# Side chains at a nanobody interface with proline dehydrogenase

The target was proline dehydrogenase from Actinomadura: MSFPWTNLITAGSTLIAALGGASLTALLSGRAESHRLAHERLMNRAHQRTEGYADFLRIAQADARLLGIAGFRFSHGVPDDEEAQKMIDEMSEIVVVFQGACARVEIVGSEAAASAARRVSEAAALVGQRLRISYLSGQPVDLDAGTAEHAELKRTIDQFSQLCRQELADAD

The starting nanobody, numbered sequentially like the target, was: QLQLVESGGGLVQAGGSMRLSCAASGTGTPGIMGWHRQAPGKQRELVAKIWNDVTIYDDSVKGRFTISRDNTKNTVYLQMNSLKVEDTAVYYCAASAPGKRELPYWGQGTQVTVSS

Here is the predicted structure of the unmutated complex.
Amino acid sequence: MSFPWTNLITAGSTLIAALGGASLTALLSGRAESHRLAHERLMNRAHQRTEGYADFLRIAQADARLLGIAGFRFSHGVPDDEEAQKMIDEMSEIVVVFQGACARVEIVGSEAAASAARRVSEAAALVGQRLRISYLSGQPVDLDAGTAEHAELKRTIDQFSQLCRQELADAD
Amino acid sequence: QLQLVESGGGLVQAGGSMRLSCAASGTGTPGIMGWHRQAPGKQRELVAKIWNDVTIYDDSVKGRFTISRDNTKNTVYLQMNSLKVEDTAVYYCAASAPGKRELPYWGQGTQVTVSS
């Protein structure tokens, strides 16, 4: 792509070539700057996307860990009001952070990544809802159902992770 | 201490609809609110409970009854649709203190009669 420069620069000097050369140089400089700016914007978007995906994955894994601990505890009987409320408050606090991470993936991520993030969010919500229903009803979490729901949550997280890895590799 | 006042009961034909209301007054915001009912000769049974956005229903009323809550008025509602004769009972509002599951506060009850 750079080899026409030798012909344009070393061509025998004429008044027409000199004037056309200056105009062509200005045009090619403008195109080069435009390509550089476009590349910088692409790299910035890729960086924002990578940060959004990594942040969501970290938060989703932390939420899954908390939900697993709480699910196991509630399967051994509903905790007393103080213990149960503390666990529910902890889960509620991470839900706010998780919703923010999900929103970021919606903004910076691909449509496929946003869809996968929503599936993680839905799976986490089902686990959380089971805990809240257990508290309200006074009935322990059914261990088999709770284990199955938590396993599904981890599967959705793995699917999100695999999708993001594929997308970022493809963008290279 | 919380005081609970029910309203909205009465006579309705089978297949009809009715909405019960229960206003809580006193110190504090109720934690859990709910509805129980007692038919003649039977024990009082849970109909529905609500805590924040979480609801539970007795199986006999799922899909027909809806519990909802207006925290600005400390009022709980029970929308009863597709009423059956076996829904005939005195309906009681119940509530807990914040952060507690026990329901020590009860209204006086309101009669719901479903005629065939």

All structures here were computed, so every effect on binding is a prediction, not a measurement.

## Binder positions 51 and 101 and their surroundings

The first variant was Asn52→Asp + Arg101→Thr. Asn52, in CDR2, had no steady target contact. Arg101, in CDR3, lay against target Tyr135 and held target Asp81 through a salt bridge and a backbone hydrogen bond. Carrying both replacements, the binder was predicted to bind far more weakly than the starting design, which remained the template for further changes. It could not be placed reliably on the target. Losing the salt bridge was a plausible cause, though neither replacement was isolated.

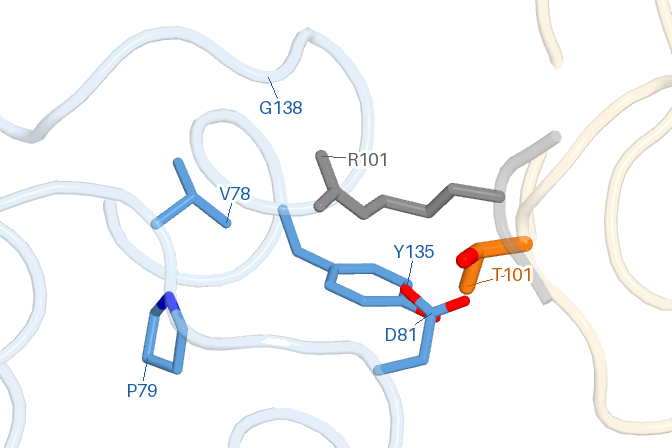
Arg101→Thr laid onto the template's pose near target Asp81 and Tyr135, with the old side chain gray, the new one orange and target residues blue. Dashes in these pictures mark polar contacts in a single prediction; the description keeps to bonds found in a majority of the models.

Trp51→Arg changed a CDR2 residue that rested against target Ile88, Arg132, Tyr135 and Leu136. It pushed predicted binding sharply downward. No dependable arrangement emerged, perhaps because a positive charge suited neither this largely nonpolar patch nor target Arg132.

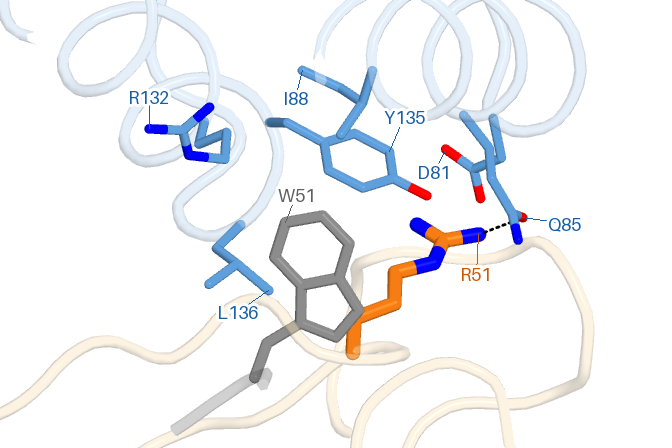
Trp51→Arg beside target Ile88, Arg132, Tyr135 and Leu136.

Arg101→His altered only the partner of target Asp81 and Tyr135. It was worth a look, because it greatly impaired modelled binding. The binder's placement became uncertain. Histidine, shorter and mostly neutral, probably could not sustain the salt bridge.

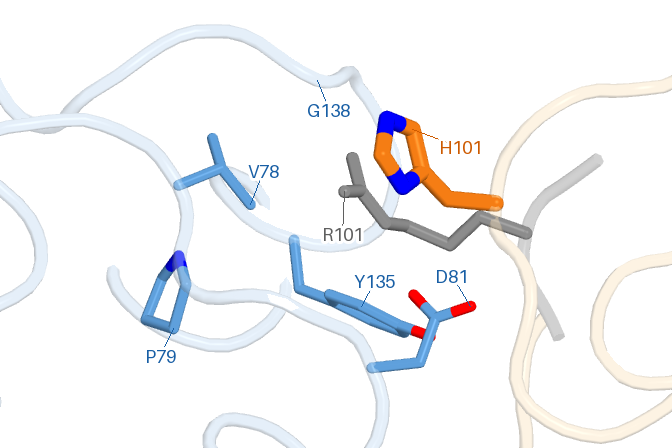
Arg101→His near target Asp81 and Tyr135.

Thr55→Met + Arg101→Asn changed that arginine along with a CDR2 threonine that grazed target Leu136. With this pair, the computed interaction was far weaker than the template's. The complex was poorly defined, again consistent with losing the charge, although Met55 may have contributed.

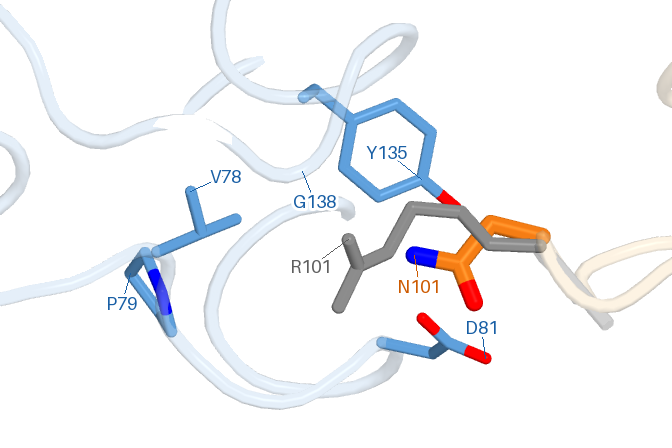
Arg101→Asn laid onto the template's pose near target Asp81 and Tyr135.

## Around the target helix bearing Gln85, Ile88 and Asp89

Gly99→Lys added a side chain where CDR3 brushed target Asp81, Gln85 and Tyr135. Basically, predicted binding went nowhere, and the template was unchanged. Lys99 met target Gln85 and formed a salt bridge with target Asp89, but the cost of desolvating and ordering a flexible lysine may have cancelled the gain.

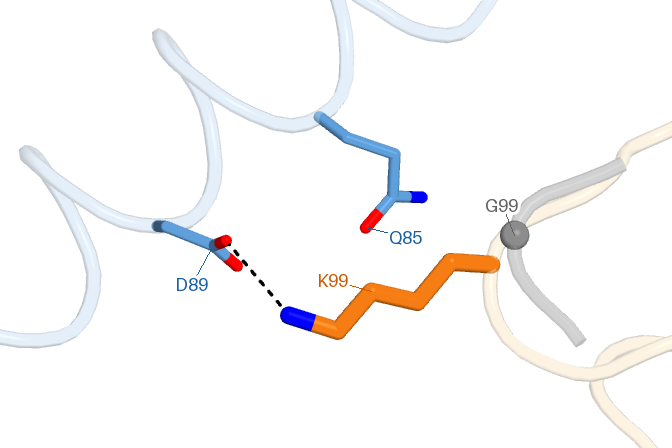
Gly99→Lys with target Gln85 and Asp89.

Trp51→Phe put a smaller ring at the position touching target Ile88, Arg132, Tyr135 and Leu136. It merited attention because it improved predicted binding, and the variant became the template. Phe51 kept those contacts, while binder Asp53 gained a salt bridge to target Arg132 and binder Val54 reached target Gln129. The smaller ring probably let CDR2 settle closer.

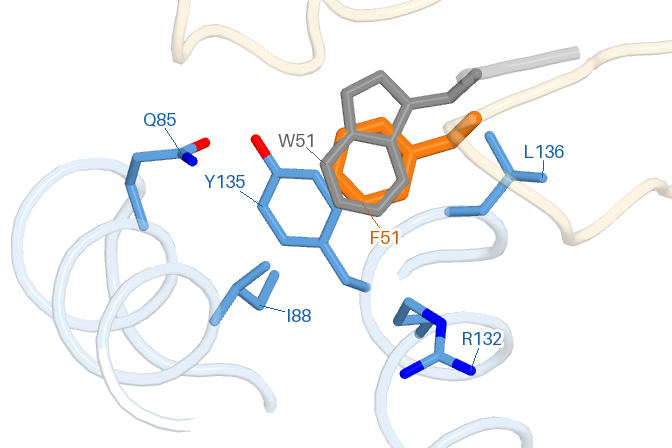
Trp51→Phe among target Ile88, Arg132, Tyr135 and Leu136.

Arg101→Asn came next, alone. Besides contacting target Asp81 and Tyr135, the arginine now hydrogen-bonded to the backbone of target Pro79. Carrying asparagine, the binder formed a much weaker modelled interaction than the template. It had no trustworthy placement, suggesting that losing arginine's reach and charge was enough to unsettle the interface.

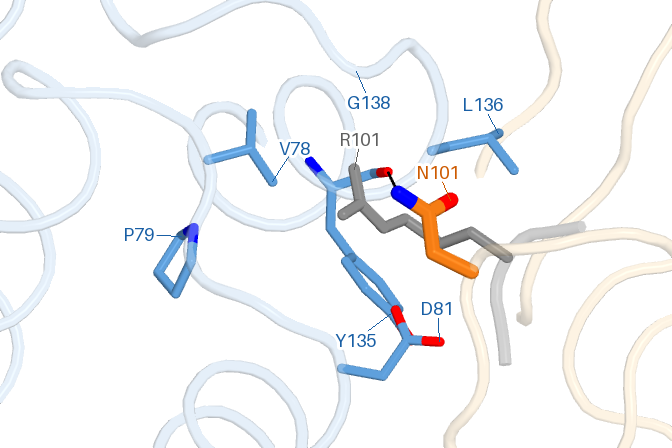
Arg101→Asn near target Pro79, Asp81 and Tyr135.

Pro98→Tyr changed a CDR3 residue with no lasting target contact. It pushed predicted binding upward and joined the template. Tyr98 leaned against target Gln85 and hydrogen-bonded to it and to target Asp89. These contacts may have helped, as may a change in loop shape.

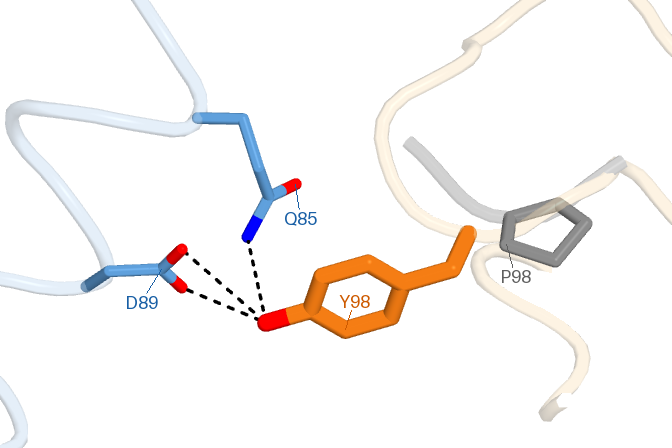
Pro98→Tyr with target Gln85 and Asp89.

Phe51→Tyr + Lys100→Gly added a hydroxyl to the ring facing target Ile88, Arg132, Tyr135 and Leu136, and removed a CDR3 side chain lying against target Asp81. The pair was notable because it severely impaired computed binding. No reliable complex was found. Burying a hydroxyl or loosening CDR3 could have been responsible, but the variant did not separate them.

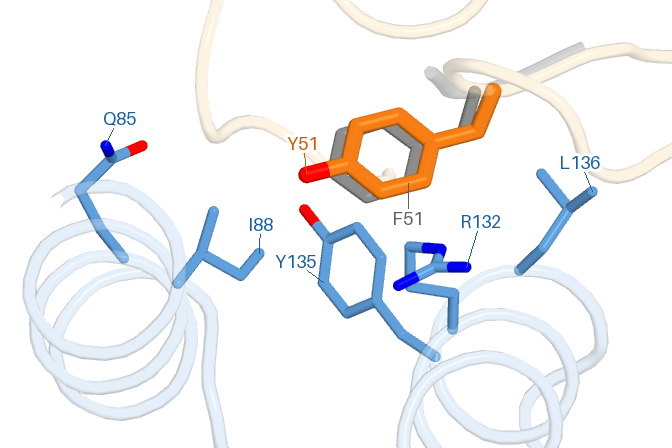
Phe51→Tyr among target Ile88, Arg132, Tyr135 and Leu136.

Gly99→Leu revisited the glycine that skimmed target Asp81, Gln85 and Tyr135. With leucine, the predicted interaction was far weaker than the template's. The binder's position was unresolved. A branched, nonpolar side chain probably fitted these polar surroundings less well than lysine had.

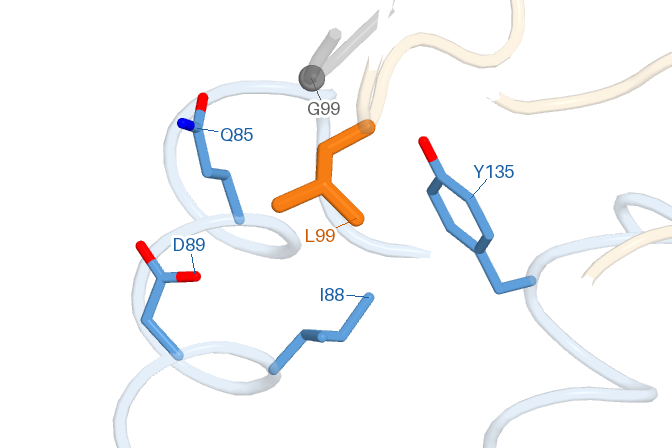
Gly99→Leu near target Gln85, Ile88, Asp89 and Tyr135.

Asn52→Leu + Gly99→Arg changed the same glycine and an asparagine now in faint contact with target Arg132. Together they moved predicted binding upward, and both entered the template. Leu52 settled against target Arg132, while Arg99 touched target Gln85 and formed a salt bridge with target Asp89. Binder Tyr98 lost its packing against that glutamine and its hydrogen bond to that aspartate. Either replacement could explain the gain, and lysine had made similar contacts from position 99 without benefit.

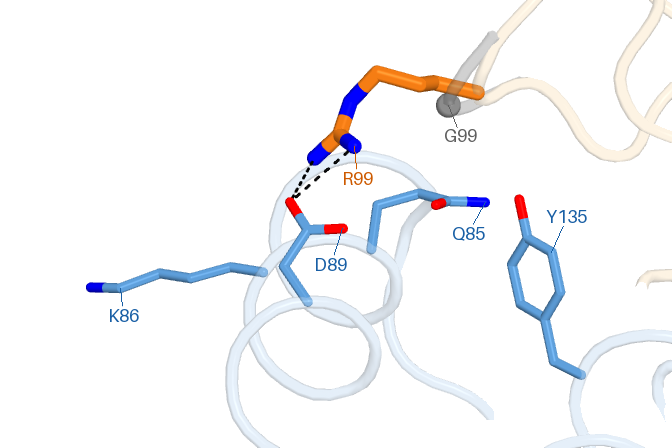
Gly99→Arg with target Gln85, Lys86, Asp89 and Tyr135.

## Along the target helix from Gln129 to Ser137

Val54→Phe enlarged a CDR2 residue nestled against target Gln129, Arg132 and Ile133. It deserved a look, because it greatly impaired predicted binding. Phe54 lost target Ile133, which binder Ile56 picked up. Binder Phe51 and Leu52 lost their packing against target Arg132, and binder Asp53 lost its salt bridge. The bulky ring apparently pried the loop away from that arginine.

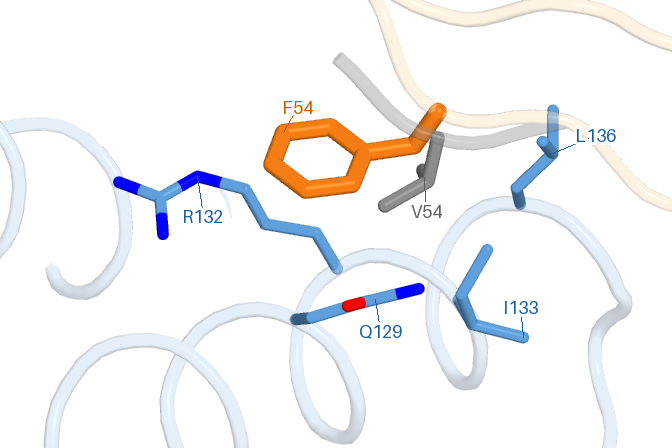
Val54→Phe beside target Gln129, Arg132, Ile133 and Leu136.

Lys49→Leu replaced a CDR2 lysine that touched target Leu136 and hydrogen-bonded to its backbone. Carrying leucine, the binder was predicted to hold far more weakly than the template. It adopted a different pose, with Leu49 against target Leu136 and Ser137. The hydrogen bond, which a leucine side chain cannot make, had probably helped fix the binder's orientation.

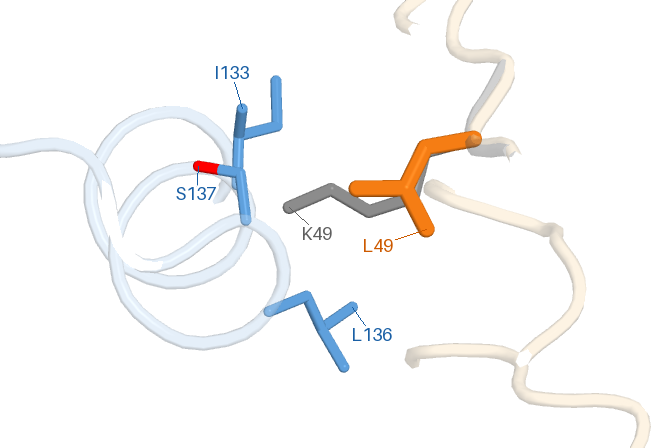
Lys49→Leu near target Ile133, Leu136 and Ser137, with the template laid onto the new pose.

Phe51→Met + Arg101→Asn changed both the ring on the nonpolar patch and the partner of target Pro79, Asp81 and Tyr135. Basically, the pair drove computed binding steeply downward. Met51 lacked the contact with target Ile88, and binder Leu52 left target Arg132. Asn101 still hydrogen-bonded to target Asp81 and Tyr135 and reached target Leu136, but the salt bridge and the bond to target Pro79 were gone. Asparagine alone had already been very costly, so methionine's share remained unknown.

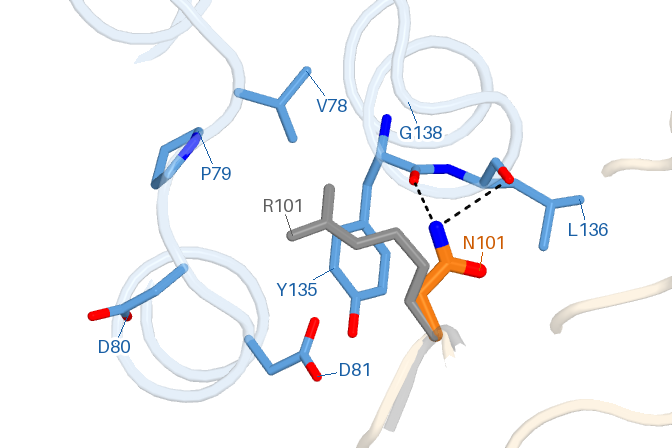
Arg101→Asn with target Pro79, Asp81, Tyr135 and Leu136.

## CDR3 positions 98 and 100

Tyr98→Gly removed a ring that by now had no steady target contact. It was instructive because it impaired predicted binding. Gly98 made no steady contact either, and binder Arg99 gained a backbone hydrogen bond to target Tyr135. The contacts did not explain the loss, though glycine may have made the loop too mobile.

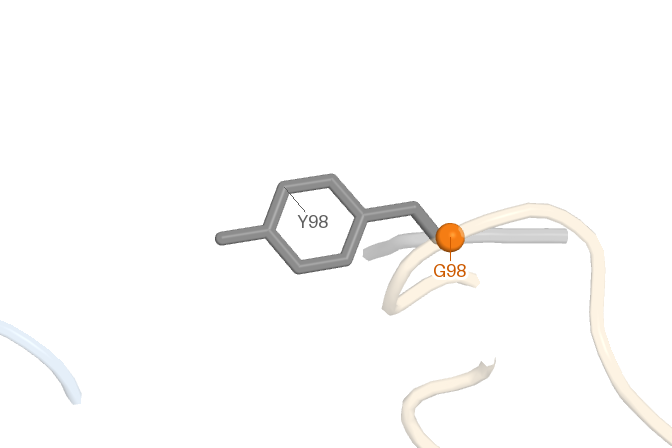
Tyr98→Gly, with no target residue close enough to be drawn.

Lys100→Gly, on its own, removed the side chain resting against target Asp81. The resulting binder formed a weaker modelled interaction than the template. Gly100 gained a backbone hydrogen bond to target Tyr135, and binder Arg101 added packing against target Asp81. Extra flexibility, or less positive charge near that aspartate, may have outweighed these gains.

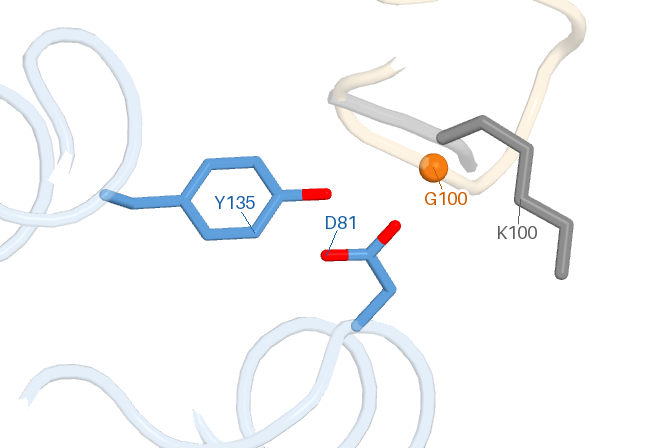
Lys100→Gly with target Asp81 and Tyr135.

## The whole interface

The best design carried Trp51→Phe + Asn52→Leu + Pro98→Tyr + Gly99→Arg. Its interface was confidently modelled, and its predicted binding was far better than the starting nanobody's.

Its sequence was: QLQLVESGGGLVQAGGSMRLSCAASGTGTPGIMGWHRQAPGKQRELVAKIFLDVTIYDDSVKGRFTISRDNTKNTVYLQMNSLKVEDTAVYYCAASAYRKRELPYWGQGTQVTVSS

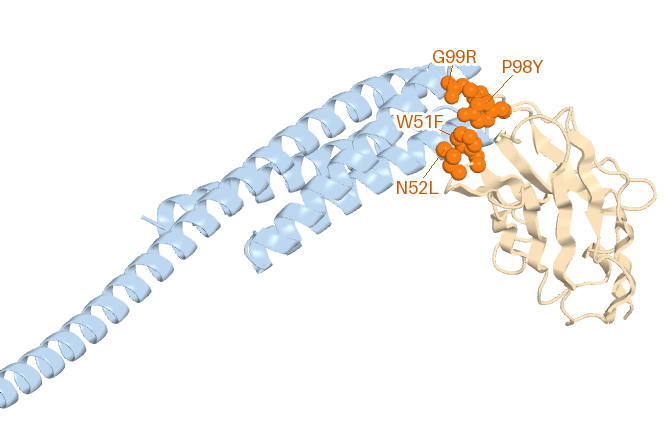
The final complex, with the target pale blue, the binder pale orange and side chains that differ from the start shown as orange spheres.

In CDR2, the predictions favored a close fit along the target helix bearing Arg132 and Leu136. This meant phenylalanine at binder position 51, a compact side chain such as valine at 54, and lysine at 49 to donate a hydrogen bond to the target backbone. Binder Leu52 and Asp53 engaged target Arg132, and binder Ile32 and Ile56 covered target Leu136, although their individual contributions were untested.

In CDR3, the predictions favored positive side chains facing the target's acids, above all Arg101 at target Asp81. They also preferred Lys100 to glycine, Tyr98 to proline or glycine, and Arg99 at target Asp89 when accompanied by Leu52. They argued against replacing Arg101, putting arginine at 51 or a bulky ring at 54, and using leucine at 49 or 99.